# Editing an antibody against FlgN

The binder covers a helical surface of the flagellar protein FlgN from Candidatus Fermentithermobacillaceae bacterium, where nonpolar side chains lie among charged ones. Nothing here was made or tested: all structures and binding effects are computed predictions.

Target: MTEKTLSFLLREIGSAIDRLIELAEQKTEVIVSGDVTGLNEIVAKEDDVSRSLAALEEERTRLAGPKAEASPEIETLRNSLREKAEKMRVLNERNQELLRQGLKLVEFELKLLMPQPSYKGAPAQGPVLFDHKV

Starting antibody Fv: VH: QVQLVQSGAEVRKPGASVKVSCKASGDTFFYLEISWVRQAPGQGLEWMGSINALIDHTAYAQKFQGRVTITADESTSTAYMELSSLRSEDTAIYYCARLDIIYKYFDSWGKGTLVTVSS VL: DIQMTQSPSTLSASIGDRVTITCRASEGILNGLAWYQQKPGKAPKLLIYKASTLQSGAPSRFSGSGSGTDFTLTISSLQPDDFATYYCQQGFSLPLTFGGGTKLEIK

Predicted structure:
Amino acid sequence: MTEKTLSFLLREIGSAIDRLIELAEQKTEVIVSGDVTGLNEIVAKEDDVSRSLAALEEERTRLAGPKAEASPEIETLRNSLREKAEKMRVLNERNQELLRQGLKLVEFELKLLMPQPSYKGAPAQGPVLFDHKV
Amino acid sequence: QVQLVQSGAEVRKPGASVKVSCKASGDTFFYLEISWVRQAPGQGLEWMGSINALIDHTAYAQKFQGRVTITADESTSTAYMELSSLRSEDTAIYYCARLDIIYKYFDSWGKGTLVTVSS
Amino acid sequence: DIQMTQSPSTLSASIGDRVTITCRASEGILNGLAWYQQKPGKAPKLLIYKASTLQSGAPSRFSGSGSGTDFTLTISSLQPDDFATYYCQQGFSLPLTFGGGTKLEIK
């Protein structure tokens, strides 16, 4: 029962990471296309999955205690999780760099369109042209 | 909630190295990223680098590139930070902290390890 | 690197006051900002993440607002336990960077 329960939790953790990977791939598309509504929807889904993942990990830790021993099945699941974690890392880094470059481009374009710095009243426009929520 | 237990205070001479450990409670190291953040006396917080222990991936602040080495041992749920070529300016409290891998904030902190570098 | 500028560096206030601390990023970081409380001799403690989400266990008198480059931490009614130094931190881009801190002193 304990090993069966641990195996189940590791599979559920894997499914949650698979969902985060899928969301990260969709996130790339909405960043590149400038789809602010789509980006906000993806971020909300990321928040939901992240909460689920934290709950699964907390439950896994409670049931396993300090147990580190693993059957071949458990070790196979852990290796699968390593592969998923690496994929998620790469996608996240790529998405954050795309977001940063996109925000810099928008800020640059706003500077070209804004009044000269000697203008007495500073424009109220900030760098938040999309994904203003959160 | 992960608990992070750090090794004790260290005293070193200039030019030496120091290695600080950070043990995560239980089997909670899985799916975690550990950062090292230092604080010199009376100063603010400075991120040094991080490791994702599951995949053994590191990132370093450029200021410390070449002097800091961050490692992890998954089997013992322990992260390590080694700082070489110590100078008096490296006297600080060195914290390990759990970094959320998605939103990159620190939700659990060790109590800190004082490293004193003096002649 | 994204520089984080906090103001004020020191703030004196009375118990019961509404306190506001600000943090400005040198470039847009969306909502990638966290706030920490640090008491003397202790490690920092997370209060707010994603600009406005209160950490579990943090007192409800703390709130965060802002996005983009300008962010605010607010304590609605200052309590004796709130005497501390407060730091902002951006998590949007490496290297992760902190503000210089705001020391909150109670009159």

Numbering runs sequentially along each chain. Binder residues are marked heavy or light; all others are the target's. Each step edits the running best, and only predicted improvements are kept.

## Step 1

Q: Light E27 forms a salt bridge with R100. Does light E27→Y weaken or strengthen the predicted association?

A: Weakens it. The pose shifts, and the tyrosine touches L103 and hydrogen-bonds to the K104 backbone, apparently a poor trade for the charge pair.

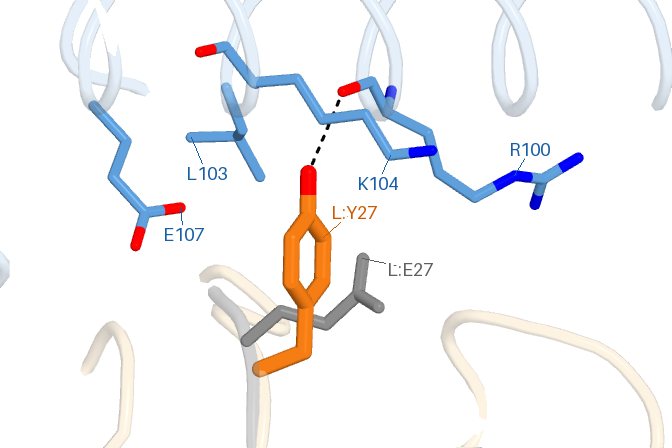
Light E27→Y near R100, L103 and K104, with the old side chain gray, the new one orange and target residues blue. Dashes in these pictures mark polar contacts in a single prediction; a bond that most other predictions lack is treated as absent in the text.

## Step 2

Q: Heavy H57 lies against R89 and hydrogen-bonds to it. Should heavy H57→Y be avoided?

A: Yes, predicted binding drops. Tyrosine still touches R89 but leaves the hydrogen bond unreplaced, a likely cost. Light F92 also loses L103.

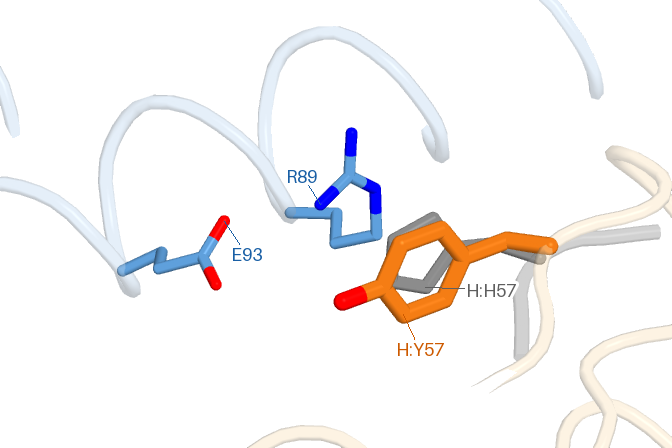
Heavy H57→Y near R89 and E93.

## Step 3

Q: Heavy T28 touches T61, heavy L54 touches R82, and heavy Y103 hydrogen-bonds to D47. Tell me whether heavy T28→E/L54→W/Y103→Q leaves predicted binding better or worse.

A: Worse. Glutamate pairs with R78 and tryptophan covers L81, R82 and A85, but glutamine only grazes D47 and heavy D27 loses R60. The lost polar bonds may outweigh the gains, though no edit is isolated.

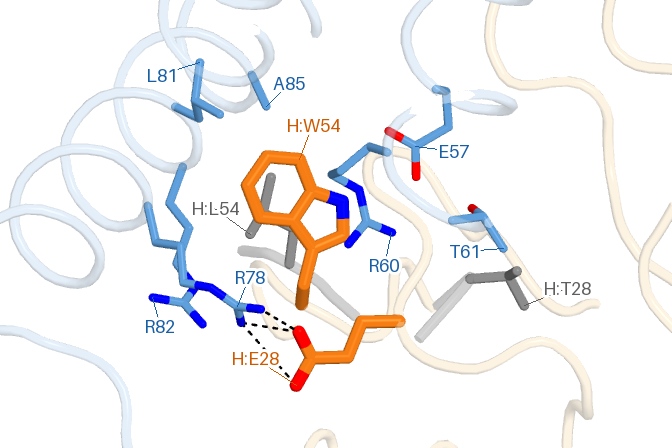
Heavy T28→E/L54→W near R60, R78, L81, R82 and A85.

## Step 4

Q: Heavy I102 rests on L20. Is the target expected to be bound less tightly after heavy I102→F?

A: No, more tightly, and the edit is kept. Phenylalanine retains L20 and adds S50, L53 and M88, probably filling a largely nonpolar patch better.

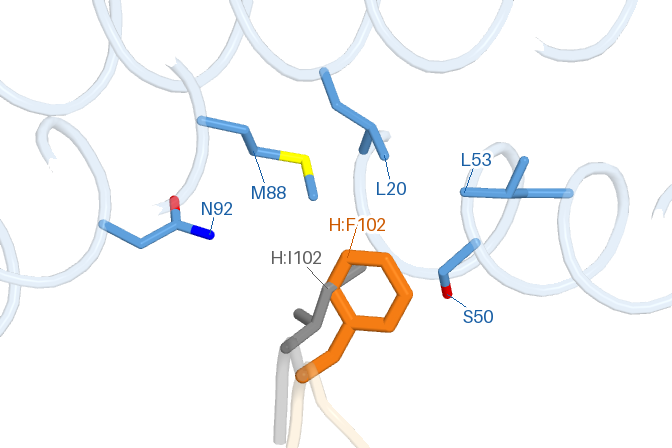
Heavy I102→F near L20, S50, L53 and M88.

## Step 5

Q: Heavy F29 now lies against R60 and R78. Tell me whether heavy F29→N affects binding.

A: It seems to: predicted binding weakens. Asparagine touches only E57, and is probably too small and polar to cover the arginines' carbon stems.

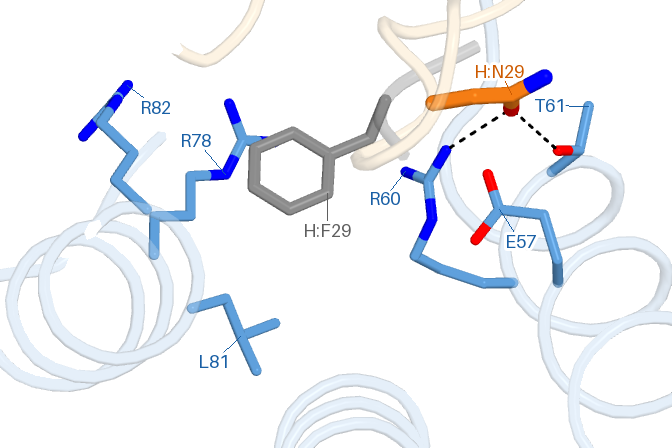
Heavy F29→N near E57, R60 and R78.

## Step 6

Q: Heavy L54 touches only R82. For heavy L54→F, indicate the direction of any predicted change in binding.

A: Upward, so the edit is kept. The ring spans L81, R82 and A85, its backbone hydrogen-bonds to R82, and heavy F29 gains L10. A broad, flat side chain seems to suit this helix face.

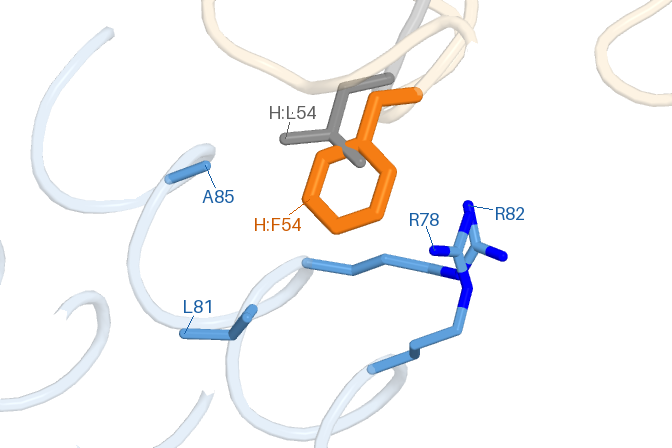
Heavy L54→F near L81, R82 and A85.

## Step 7

Q: Heavy F29 contacts L10, E57, R60, R78 and L81; heavy F30 contacts I13, I17 and L53; heavy I55 contacts R82, A85, E86 and R89. Does heavy F29→M/F30→E/I55→F weaken or strengthen the predicted association?

A: Weakens it greatly, leaving no reliable pose. Burying glutamate among nonpolar residues is a plausible cause, but the edits cannot be separated.

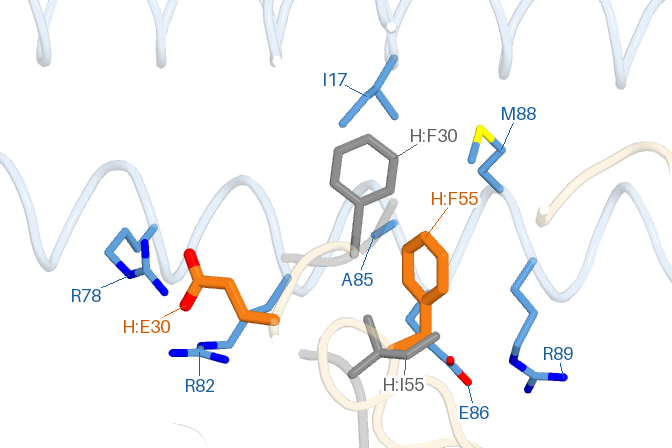
Heavy F30→E/I55→F, laid onto the earlier design's pose, near I17, R82, A85 and R89.

## Step 8

Q: Heavy F54 covers L81, R82 and A85. Should heavy F54→I be avoided?

A: Yes, modelled binding drops. Isoleucine touches only R82 and loses the backbone hydrogen bond, while heavy E74 loses its salt bridge with R78. Like leucine, it apparently lacks the ring's reach.

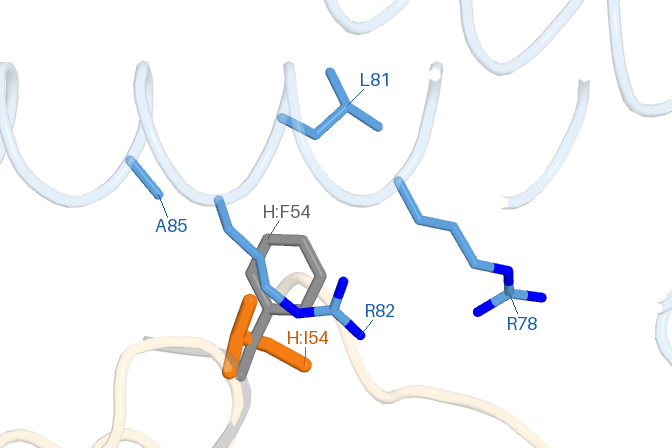
Heavy F54→I near R78, L81, R82 and A85.

## Step 9

Q: Heavy F30 sits on I13, I17 and L53, heavy Y31 touches A54 and E57, and light N31 has no lasting contact. Tell me whether heavy F30→M/Y31→M with light N31→G leaves predicted binding better or worse.

A: Neither; it looks about equal. The pose shifts, but both methionines keep the old contacts, heavy M30 adds F130, and the glycine brushes Q125. Flexible nonpolar chains can apparently substitute for these rings.

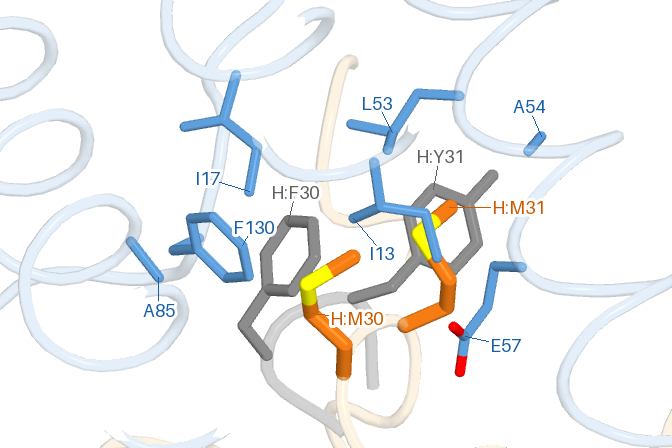
Heavy F30→M/Y31→M near I13, I17, L53, A54, E57 and F130.

## Step 10

Q: Heavy F54 covers L81, R82 and A85, heavy F102 covers L20, S50, L53 and M88, and light G32 has no stable partner. Is the target expected to be bound less tightly after heavy F54→Y/F102→S with light G32→W?

A: Yes, far less tightly, and no dependable pose emerges. Serine could leave the nonpolar patch uncovered, but the added hydroxyl or bulky tryptophan could also interfere.

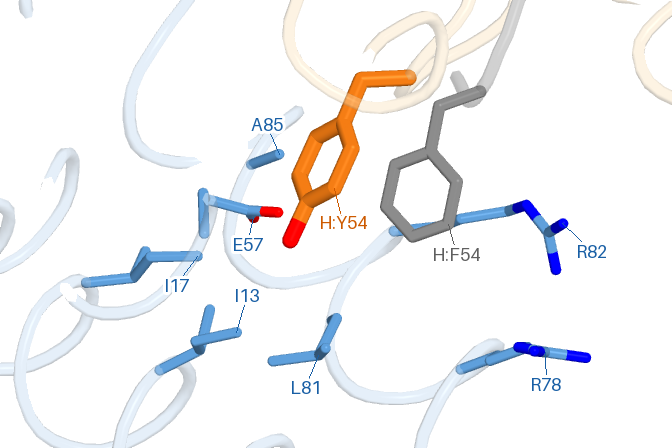
Heavy F54→Y near R78, L81, R82 and A85.

## Step 11

Q: Heavy F29 reaches L10, E57, R60, R78 and L81. Tell me whether heavy F29→L affects predicted binding.

A: It doesn't appear to. Leucine touches just E57 and R60, with a backbone hydrogen bond to E57. The contacts don't explain the tie, but since asparagine fares worse, nonpolar character may matter more than the ring.

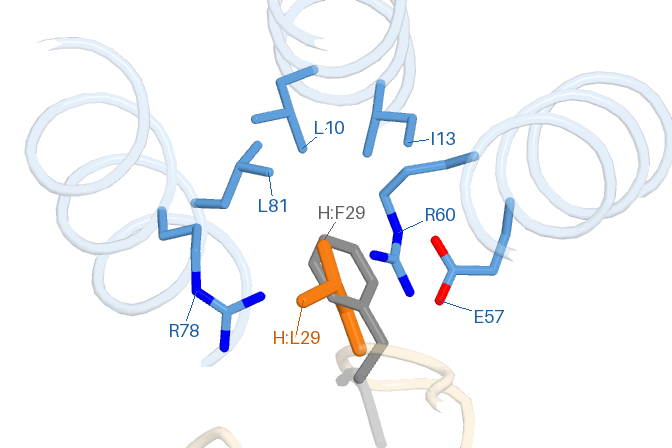
Heavy F29→L near L10, E57, R60, R78 and L81.

## Step 12

Q: Heavy I55 contacts R82, A85, E86 and R89, heavy H57 hydrogen-bonds to R89, and light K50 pairs with D47. For heavy I55→F/H57→K with light K50→N, indicate the direction of any predicted change in binding.

A: Downward. In a shifted pose, phenylalanine keeps only R82 and E86, lysine pairs with E86 but sits near the like-charged R89, and asparagine gives up the D47 salt bridge. Any of these could contribute.

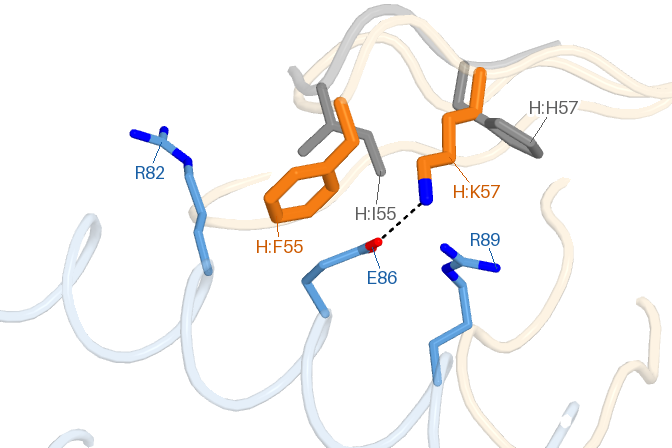
Heavy I55→F/H57→K near R82, E86 and R89, with the old binder laid onto the new pose.

## Step 13

Q: Heavy H57 touches and hydrogen-bonds to R89. Does heavy H57→W weaken or strengthen the predicted association?

A: Does neither. Tryptophan rests on R89 and hydrogen-bonds to E93, while heavy E33 gains a salt bridge with R89. These may supply the compensation that tyrosine lacks.

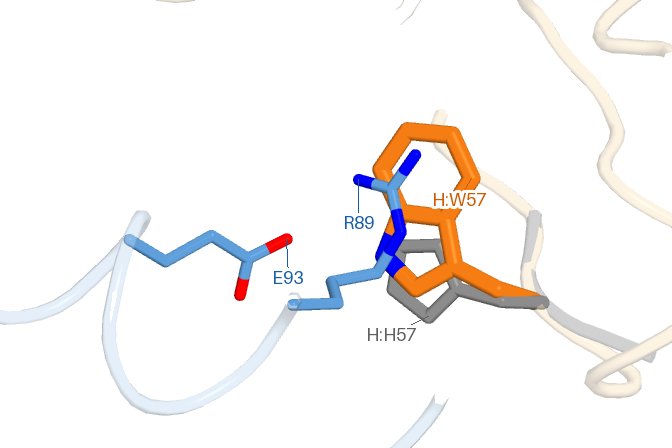
Heavy H57→W near R89 and E93.

## Step 14

Q: Heavy Y31 touches A54 and E57, light T53 has no lasting contact, and light S93 touches and hydrogen-bonds to R100. Should heavy Y31→Q with light T53→R/S93→I be avoided?

A: No, predicted binding rises, and all three are kept. Glutamine touches only E57, arginine approaches the like-charged R51, and isoleucine lies against Q96 and R100. That packing may help, as may a new backbone hydrogen bond from heavy T28 to R78, but no single edit can be credited.

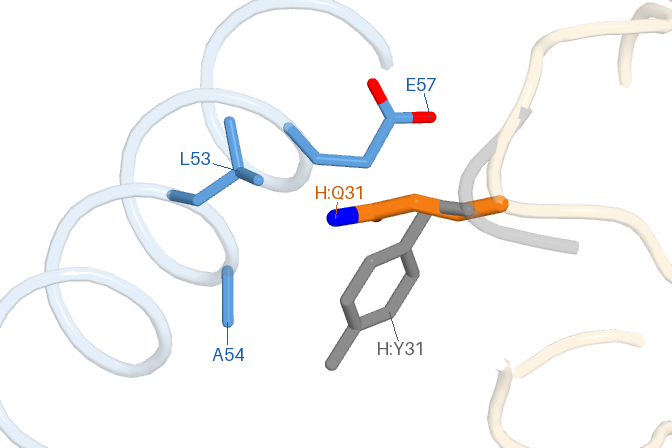
Heavy Y31→Q near L53, A54 and E57.

## Step 15

Q: Heavy F29 now contacts L10, I13, E57, R60 and L81. Tell me whether heavy F29→E leaves predicted binding better or worse.

A: Worse. Glutamate forms salt bridges with R60, K67 and R78, but heavy D27 loses its own with R60 and R78. The new charge seems largely to take over existing partners while sacrificing nonpolar packing.

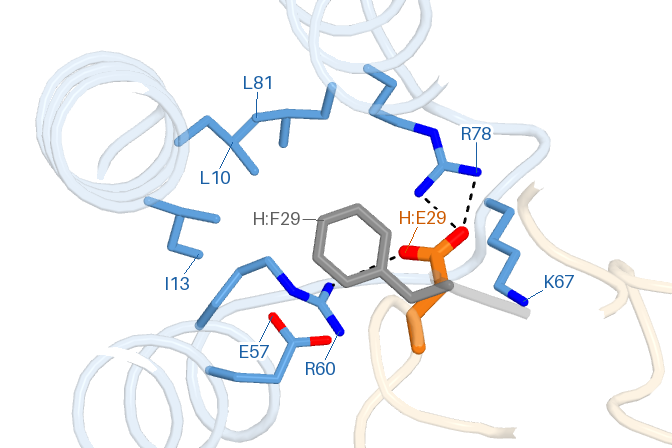
Heavy F29→E near L10, I13, R60, K67 and R78.

## Step 16

Q: Heavy F54 now covers R78, L81 and R82. Is the target expected to be bound less tightly after heavy F54→I in this design?

A: Yes, less tightly. Isoleucine again touches only R82, without the backbone hydrogen bond, and heavy F29 loses L10 and I13. The ring may also help seat the neighboring loop.

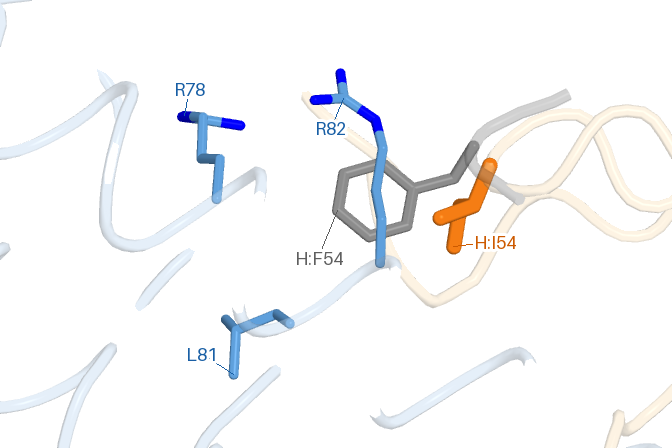
Heavy F54→I near R78, L81 and R82.

## What the target wants

The best design, from step 14, carries heavy Y31→Q/L54→F/I102→F and light T53→R/S93→I. It is predicted to bind far better than the start, with a confidently modelled interface.

Final sequence: VH: QVQLVQSGAEVRKPGASVKVSCKASGDTFFQLEISWVRQAPGQGLEWMGSINAFIDHTAYAQKFQGRVTITADESTSTAYMELSSLRSEDTAIYYCARLDIFYKYFDSWGKGTLVTVSS VL: DIQMTQSPSTLSASIGDRVTITCRASEGILNGLAWYQQKPGKAPKLLIYKASRLQSGAPSRFSGSGSGTDFTLTISSLQPDDFATYYCQQGFILPLTFGGGTKLEIK

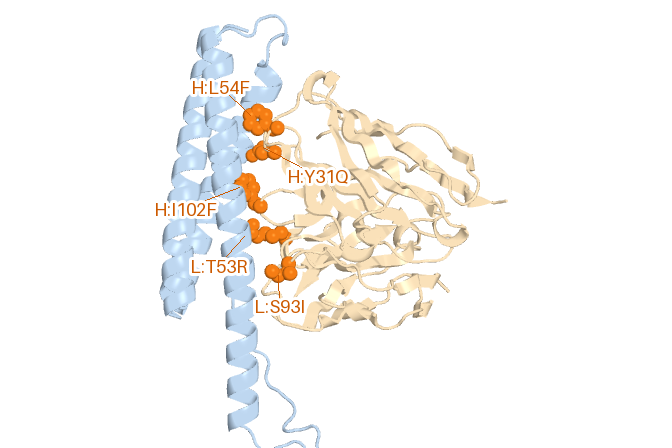
The final complex, with the target pale blue, the binder pale orange and side chains that differ from the start as orange spheres.

The predictions favor phenylalanine at heavy 102, over L20, L53 and M88, and at heavy 54, against L81 and R82. They favor nonpolar side chains at heavy 29 and 30, with leucine and methionine respectively tolerated. Heavy 57 suits a ring that lies on R89 and also makes a hydrogen bond. Heavy I55 and light F92 supply further packing, though neither is varied alone.

Around this core, the favored designs keep acids facing the target's arginines (heavy D27, heavy E74, light E27), and heavy Y103 and light K50 facing D47. The predictions argue against polar residues at heavy 29, isoleucine at heavy 54, tyrosine at heavy 57 or light 27, and new salt bridges that displace existing ones.